Mutating a nanobody against ribosomal protein uL23

The target is uL23, a protein of the large ribosomal subunit, from onion yellows phytoplasma. The binder is a nanobody, and residues are numbered sequentially along each chain, not by an antibody scheme.

Target sequence, possibly one domain of the protein: MNKYYDLVKAPIITELTNKLIERQNKYTFKVAKTANKVEIKKALESIFQVKVLSVNTRNVLPQFKRKGKFEGYTSGYKKAICKVAPGQKIEILANE

Starting nanobody: EVQLVESGGGLVQAGGSLRLSCVASGIPSLSPSMAWYRQPPGNERDWVATIFRNIKAYADSVKGRFTVSRDNAKNTLYLQMNSLEPEDTATYYCWDNLRKIWGQGTLVTVSS

Predicted complex (target, then binder):
Amino acid sequence: MNKYYDLVKAPIITELTNKLIERQNKYTFKVAKTANKVEIKKALESIFQVKVLSVNTRNVLPQFKRKGKFEGYTSGYKKAICKVAPGQKIEILANE
Amino acid sequence: EVQLVESGGGLVQAGGSLRLSCVASGIPSLSPSMAWYRQPPGNERDWVATIFRNIKAYADSVKGRFTVSRDNAKNTLYLQMNSLEPEDTATYYCWDNLRKIWGQGTLVTVSS
Repeated sequence: MNKYYDLVKAPIITELTNKLIERQNKYTFKVAKTANKVEIKKALESIFQVKVLSVNTRNVLPQFKRKGKFEGYTSGYKKAICKVAPGQKIEILANE
Repeated sequence: EVQLVESGGGLVQAGGSLRLSCVASGIPSLSPSMAWYRQPPGNERDWVATIFRNIKAYADSVKGRFTVSRDNAKNTLYLQMNSLEPEDTATYYCWDNLRKIWGQGTLVTVSS
């Protein structure tokens, strides 16, 4: 479905998420807040042509932020941690 | 009207390199998700690599040897293939995942 392209927003790249990739072949993404695990699995499989074995999600609440003298809240999002089948890799290599 | 045309295939010795191109016409831009597949002789079409915006995914058999990339100004998808082995011999196809269209394929033959 074409809606799957907007469901997956961006990779989340941290020291912890890099370790999840290396140790468990798990990849972490920001996804649409309305997405459920089944939709996230289908979206990733459709987008990347990989098999997703499991999806765990958590809601990330809006957070207060300052940027110079401007103040506001981040929009919340849903975080998805997705295990990809052995023999398939997603390259998320902004940092080591 | 919308066409994907692959090029850059040919005969290469093992250990060699090739760069495949897939030029899209009849559309203003490549879709956010583009992929390369390959069909070895006598086998089914296998997934090789996907690029979604700036995120890339690879079959483990090609990871570290192949690099998918895109040039949106030229409406062109690329596959850089290094350290080629005979088992990489296949017809390589470009796939537009939004529009569900295939290119016509370009043959890569890797000799030992």

The site on the target spans helix residues Y5 and S46 to F48, strand residues including P11 and Q88 to I92, and neighbouring loops. The nanobody meets it mostly through CDR2, with help from CDR1, CDR3 and the framework. Every structure and binding outcome here is computed, not measured. Each design is compared with the parent sequence, meaning the best one so far, and all mutations are in the nanobody.

1. What is the net effect of S31A on binding? Result: a predicted gain. Neither serine nor alanine at this CDR1 position keeps steady contact with the target, and nanobody R53 loses a hydrogen bond to the backbone of target V8. The contacts don't explain the improvement. S31A joins the parent sequence.

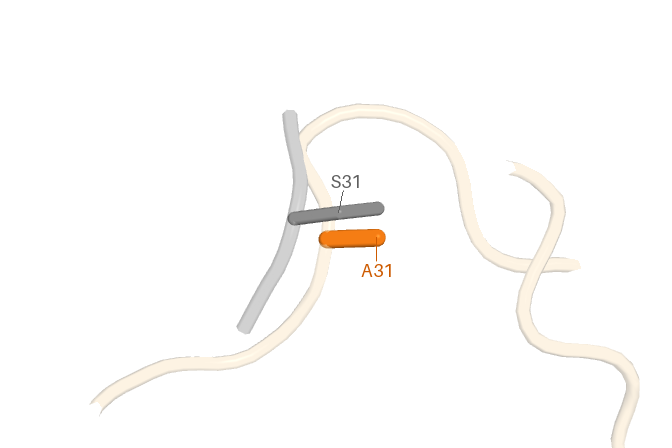
S31A, with no target residue near enough to draw; in the close-ups, old side chains are gray, new ones orange and target residues blue. Throughout, dashed lines are the polar contacts of just the one model drawn; the description keeps to bonds found in a majority of the models.

2. Does binding get better or worse with S33T? Result: much worse, the prediction says. In CDR1, S33 rests against target Y5 and hydrogen bonds to the backbone of target I47. With threonine, no reliable binding pose emerges. The hydroxyl is still there, so the added methyl group may be too much for a tight spot.

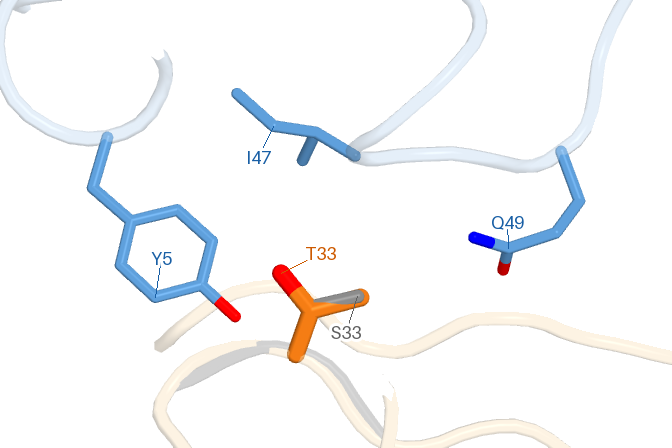
S33T overlaid on the parent's pose, with target Y5, I47 and Q49.

3. Is K56A+A57E+L98T a gain, a loss or neutral? Result: a large predicted loss. In the parent's CDR2, K56 pairs backbone to backbone with target E91, and A57 sits against target F48 and I90. L98 in CDR3 touches target Y5. The triple mutant has no convincing placement. Pushing a charged glutamate against hydrophobic residues is a plausible cause, but none of the mutations is tested alone.

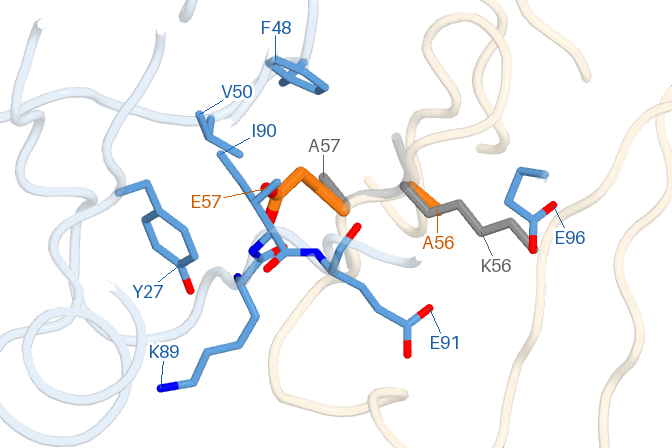
A57E and K56A overlaid on the parent's pose, with target residues including F48, I90 and E91.

4. Would I55S compromise the nanobody's hold on the target? Result: yes, the modelled hold weakens. I55 in CDR2 lies against target P11 and F48, while serine reaches only F48. Nanobody R53 regains its bond to the backbone of target V8, but that apparently cannot make up for a side chain too short to fill the space.

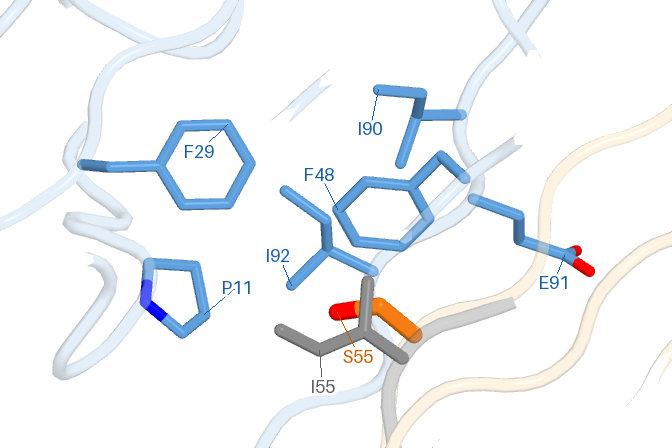
I55S, with target residues including P11, F48 and I92.

5. Does R53P make this a better binder? Result: no, it is predicted to be far worse. R53 in CDR2 only grazes target Y5, V8 and K9 in the parent, yet with proline the complex cannot be modelled with confidence. Proline restricts the backbone and lacks an amide hydrogen, so it may distort the loop that supplies much of the interface.

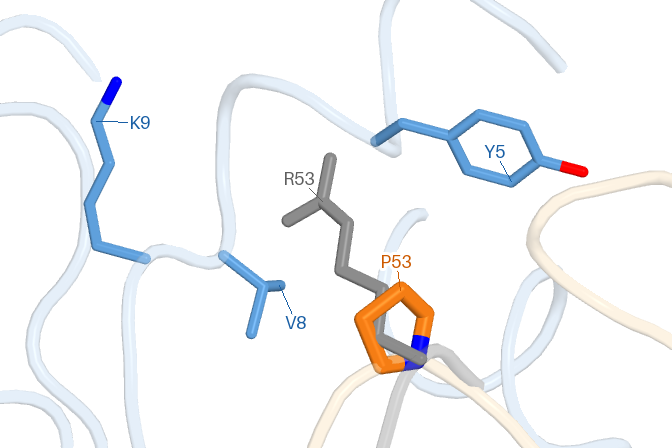
R53P overlaid on the parent's pose, with target Y5, V8 and K9.

6. What does F52Y do to binding overall? Result: a computed net loss. F52 in CDR2 nestles against target Y5, I47 and F48. Tyrosine keeps these contacts and adds a hydrogen bond to the backbone of target V8. Elsewhere, nanobody T50 and K56 gain contact with target Q49 and L93 respectively, while nanobody D60 loses target K89. The new bond may not repay the cost of burying a hydroxyl in a largely hydrophobic patch.

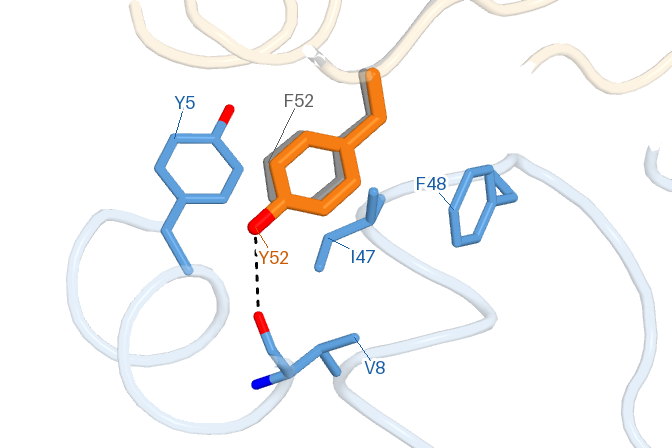
F52Y, with target Y5, V8, I47 and F48.

7. Is binding likely to improve or decline with T50V? Result: it is predicted to decline sharply. T50 in CDR2 touches target F48 and hydrogen bonds to both the F48 backbone and target Q49. Valine has nearly the same shape, with a methyl in place of the hydroxyl, yet gives no dependable pose. That points to the hydroxyl as the important feature.

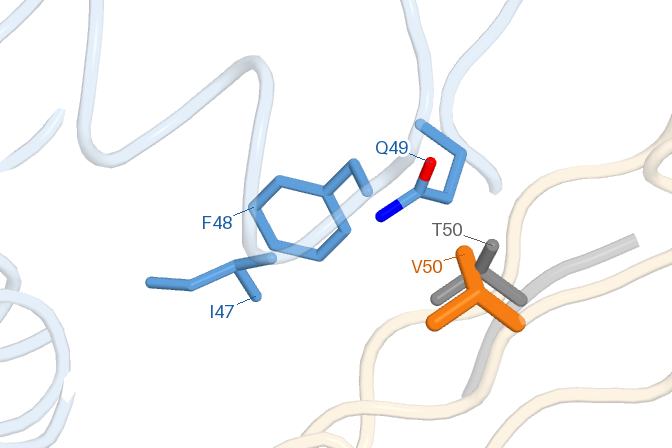
T50V, with target I47, F48 and Q49.

8. Should Y58R be labelled gain, loss or neutral? Result: neutral, by prediction. Y58 in CDR2 leans on target E91 and shares a backbone hydrogen bond with target K89. Arginine stays against E91 and forms a salt bridge with it, but the backbone bond disappears, as does the contact between nanobody D60 and target K89. The changes seem to cancel, and the parent keeps tyrosine.

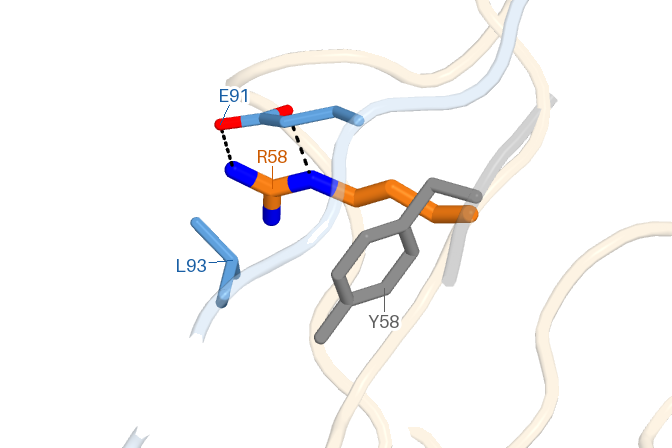
Y58R, with the parent overlaid on the new pose, beside target E91 and L93.

9. Is P32V likely to loosen the nanobody's grip? Result: yes, the computed grip is weaker. Proline and valine at this CDR1 position both rest on target Y5, so the contacts offer no explanation. Valine's branched side chain may simply fit the loop less well.

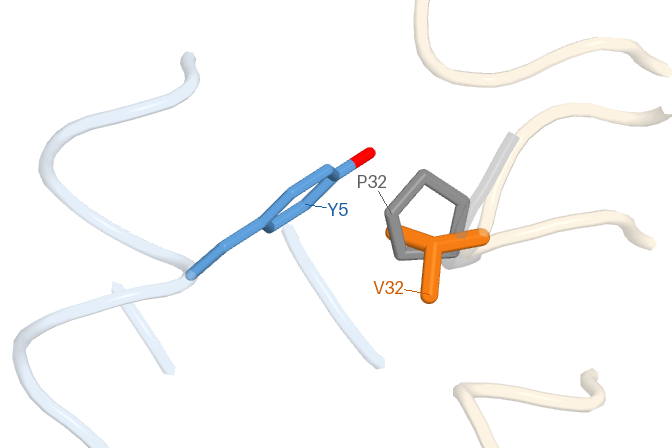
P32V, with target Y5.

10. Does F52W+Y58H+A59V improve the binder? Result: yes, it is predicted to be far better. All three positions are in CDR2. W52 keeps phenylalanine's contacts with target Y5, I47 and F48 and extends to V8. H58 preserves the backbone bond to target K89 and the contact with E91, and now also presses against K89 and hydrogen bonds to E91. V59 brushes target G87 and Q88, where alanine brushed only G87. Nanobody R53 also gains a bond to the backbone of target K9. Fuller hydrophobic coverage and a better polar match could both contribute, but the credit cannot be divided. All three mutations enter the parent sequence.

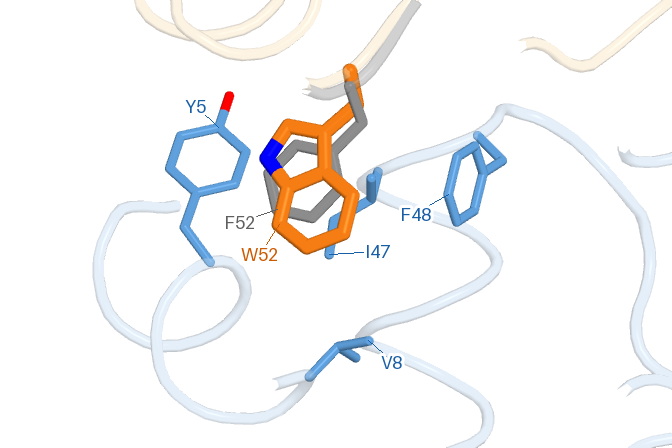
F52W, with target Y5, V8, I47 and F48.

11. What is the net effect on binding of S33D? Result: a large predicted loss. Serine's contact with target Y5 and its bond to the backbone of target I47 give way to a complex with no trustworthy pose. Aspartate is larger, charged and normally unable to donate a hydrogen bond. Together with S33T, this suggests a space with little room for more than serine.

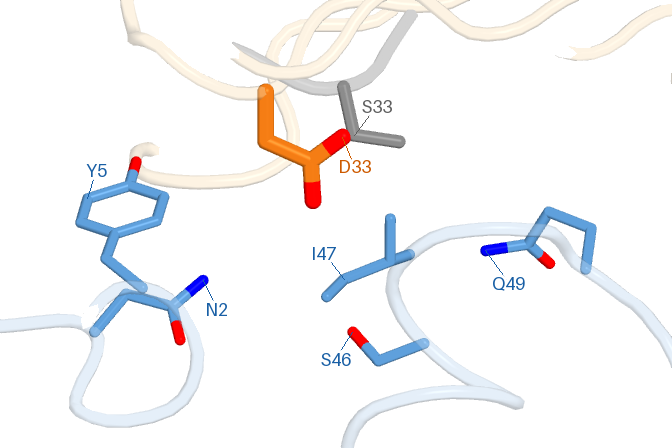
S33D, with target residues including Y5, S46 and I47.

12. Does K56L make binding worse or better? Result: better, in the model. Leucine keeps lysine's backbone bond and contact with target E91 and also reaches target L93. Nearby, nanobody N54 gains hydrogen bonds to the L93 backbone and R53 bonds to the backbone of target V8, although nanobody A57 loses touch with target I90. Lysine had no salt bridge to give up, and a leucine-to-leucine contact may help settle CDR2 along the target's strand. K56L is carried into the parent sequence.

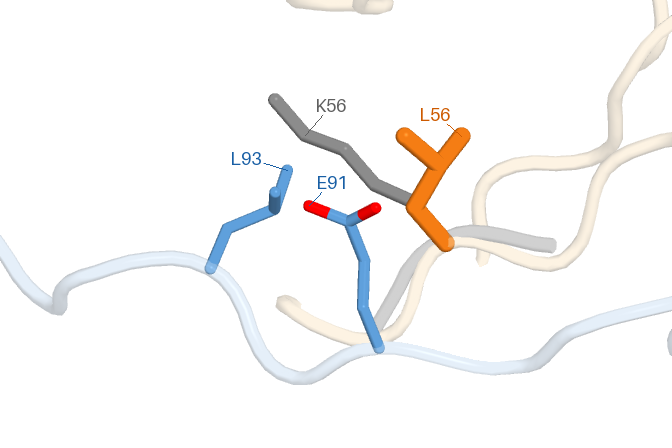
K56L, with target E91 and L93.

13. Does T50I count as a gain, a loss or neutral? Result: a predicted loss. Isoleucine still touches target F48 but cannot make threonine's hydrogen bonds to the F48 backbone and Q49. Nanobody R53, N54 and N97 also lose bonds to target V8, N95 and I47 respectively, while nanobody S33 gains one to target Y5. As with T50V, the missing hydroxyl is the likely problem, though the contacts don't say why this design holds a pose and that one does not.

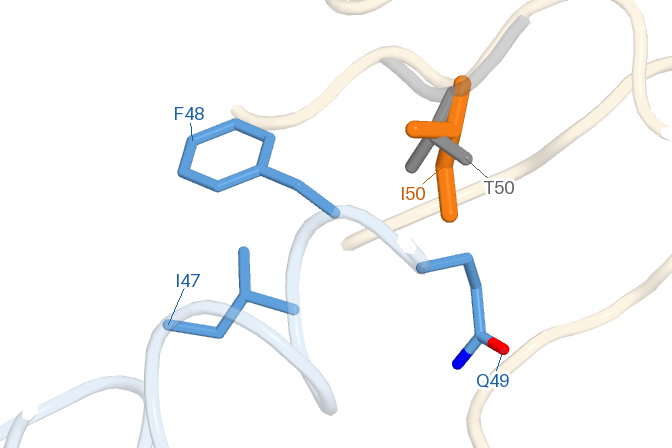
T50I, with target I47, F48 and Q49.

14. Would T50I+W52Y+L56V weaken the hold on the target? Result: yes, severely by prediction, with no credible pose. The design removes the hydroxyl that bonds to target F48 and Q49, replaces the tryptophan covering target Y5, V8, I47 and F48, and shortens the leucine touching target L93. T50I alone already costs predicted binding, and tyrosine at 52 fared poorly earlier, but each mutation's share here is unknown.

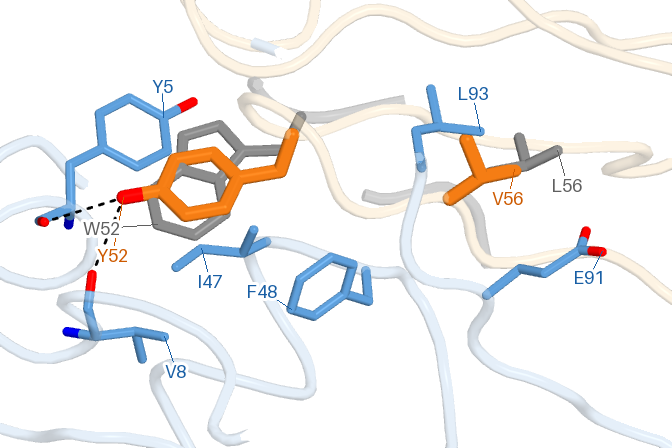
W52Y and L56V, with target Y5, V8, I47, F48, E91 and L93.

15. Is the nanobody a better binder with P32A? Result: no, its predicted binding is about the same. Alanine rests on target Y5 as proline does, and nanobody N97 in CDR3 loses a bond to the backbone of target I47 at no evident cost. Given P32V, the position seems to tolerate a small side chain more readily than a branched one. Proline stays in the parent.

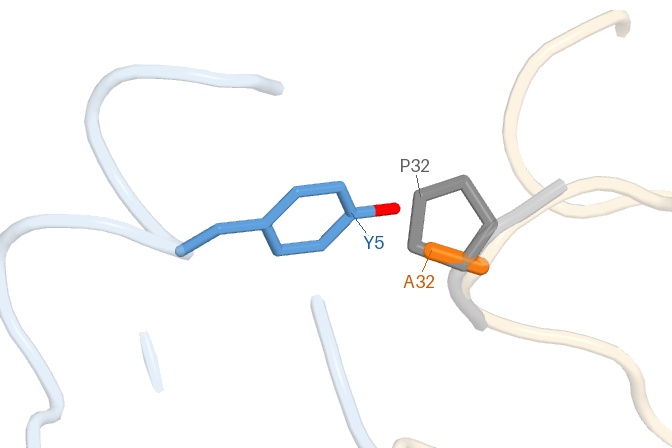
P32A, with target Y5.

16. What does I55Q do to binding on balance? Result: no net effect is predicted. Glutamine touches target P11, F48 and I92, just as isoleucine does. Nanobody I51 picks up target L93, while nanobody N54 loses bonds to target L93 and N95, and L56 loses its packing against target E91. Since glutamine is tolerated where serine was not, reach may matter more here than strict hydrophobicity. The parent keeps isoleucine.

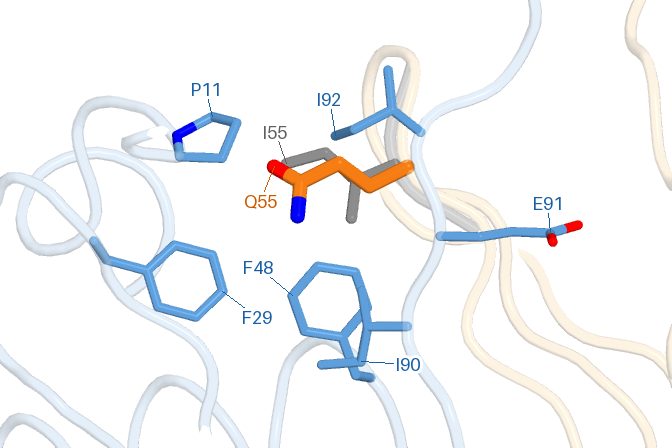
I55Q, with target residues including P11, F48 and I92.

The best design overall is S31A+F52W+K56L+Y58H+A59V. It has a confidently modelled interface and is predicted to bind far better than the starting nanobody.

Final sequence: EVQLVESGGGLVQAGGSLRLSCVASGIPSLAPSMAWYRQPPGNERDWVATIWRNILAHVDSVKGRFTVSRDNAKNTLYLQMNSLEPEDTATYYCWDNLRKIWGQGTLVTVSS

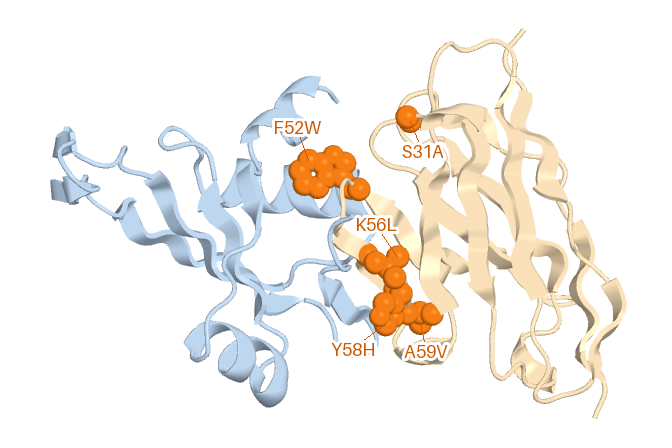
The final complex, with the target pale blue, the nanobody pale orange and side chains that differ from the start as orange spheres.

So what does this target want? The predictions favor a binder that covers the hydrophobic patch of target Y5, V8, I47 and F48 with an aromatic side chain at nanobody position 52. The best design uses tryptophan, though it arrives with other mutations. Beside it, they favor small hydroxyl side chains: S33 bonding to the backbone of target I47, and T50 bonding to target F48 and Q49. Position 55 seems to need enough length to reach target P11, and position 32 accepts proline or alanine.

Along the target's strand, the favored arrangement pairs the backbones of nanobody positions 56, 58 and 60 with target E91, K89 and G87. Leucine at 56 adds contact with target L93, and histidine at 58 offers a hydrogen bond to target E91. Framework W47 stays against target Q49, V50 and Q88 from start to finish. Alanine is preferred at nanobody position 31, for reasons the contacts don't reveal.

The predictions argue against enlarging S33, removing the T50 hydroxyl, or placing valine at 32, tyrosine at 52, proline at 53 or serine at 55. Glutamate at 57, facing target F48, is also suspect, though it is never tested alone.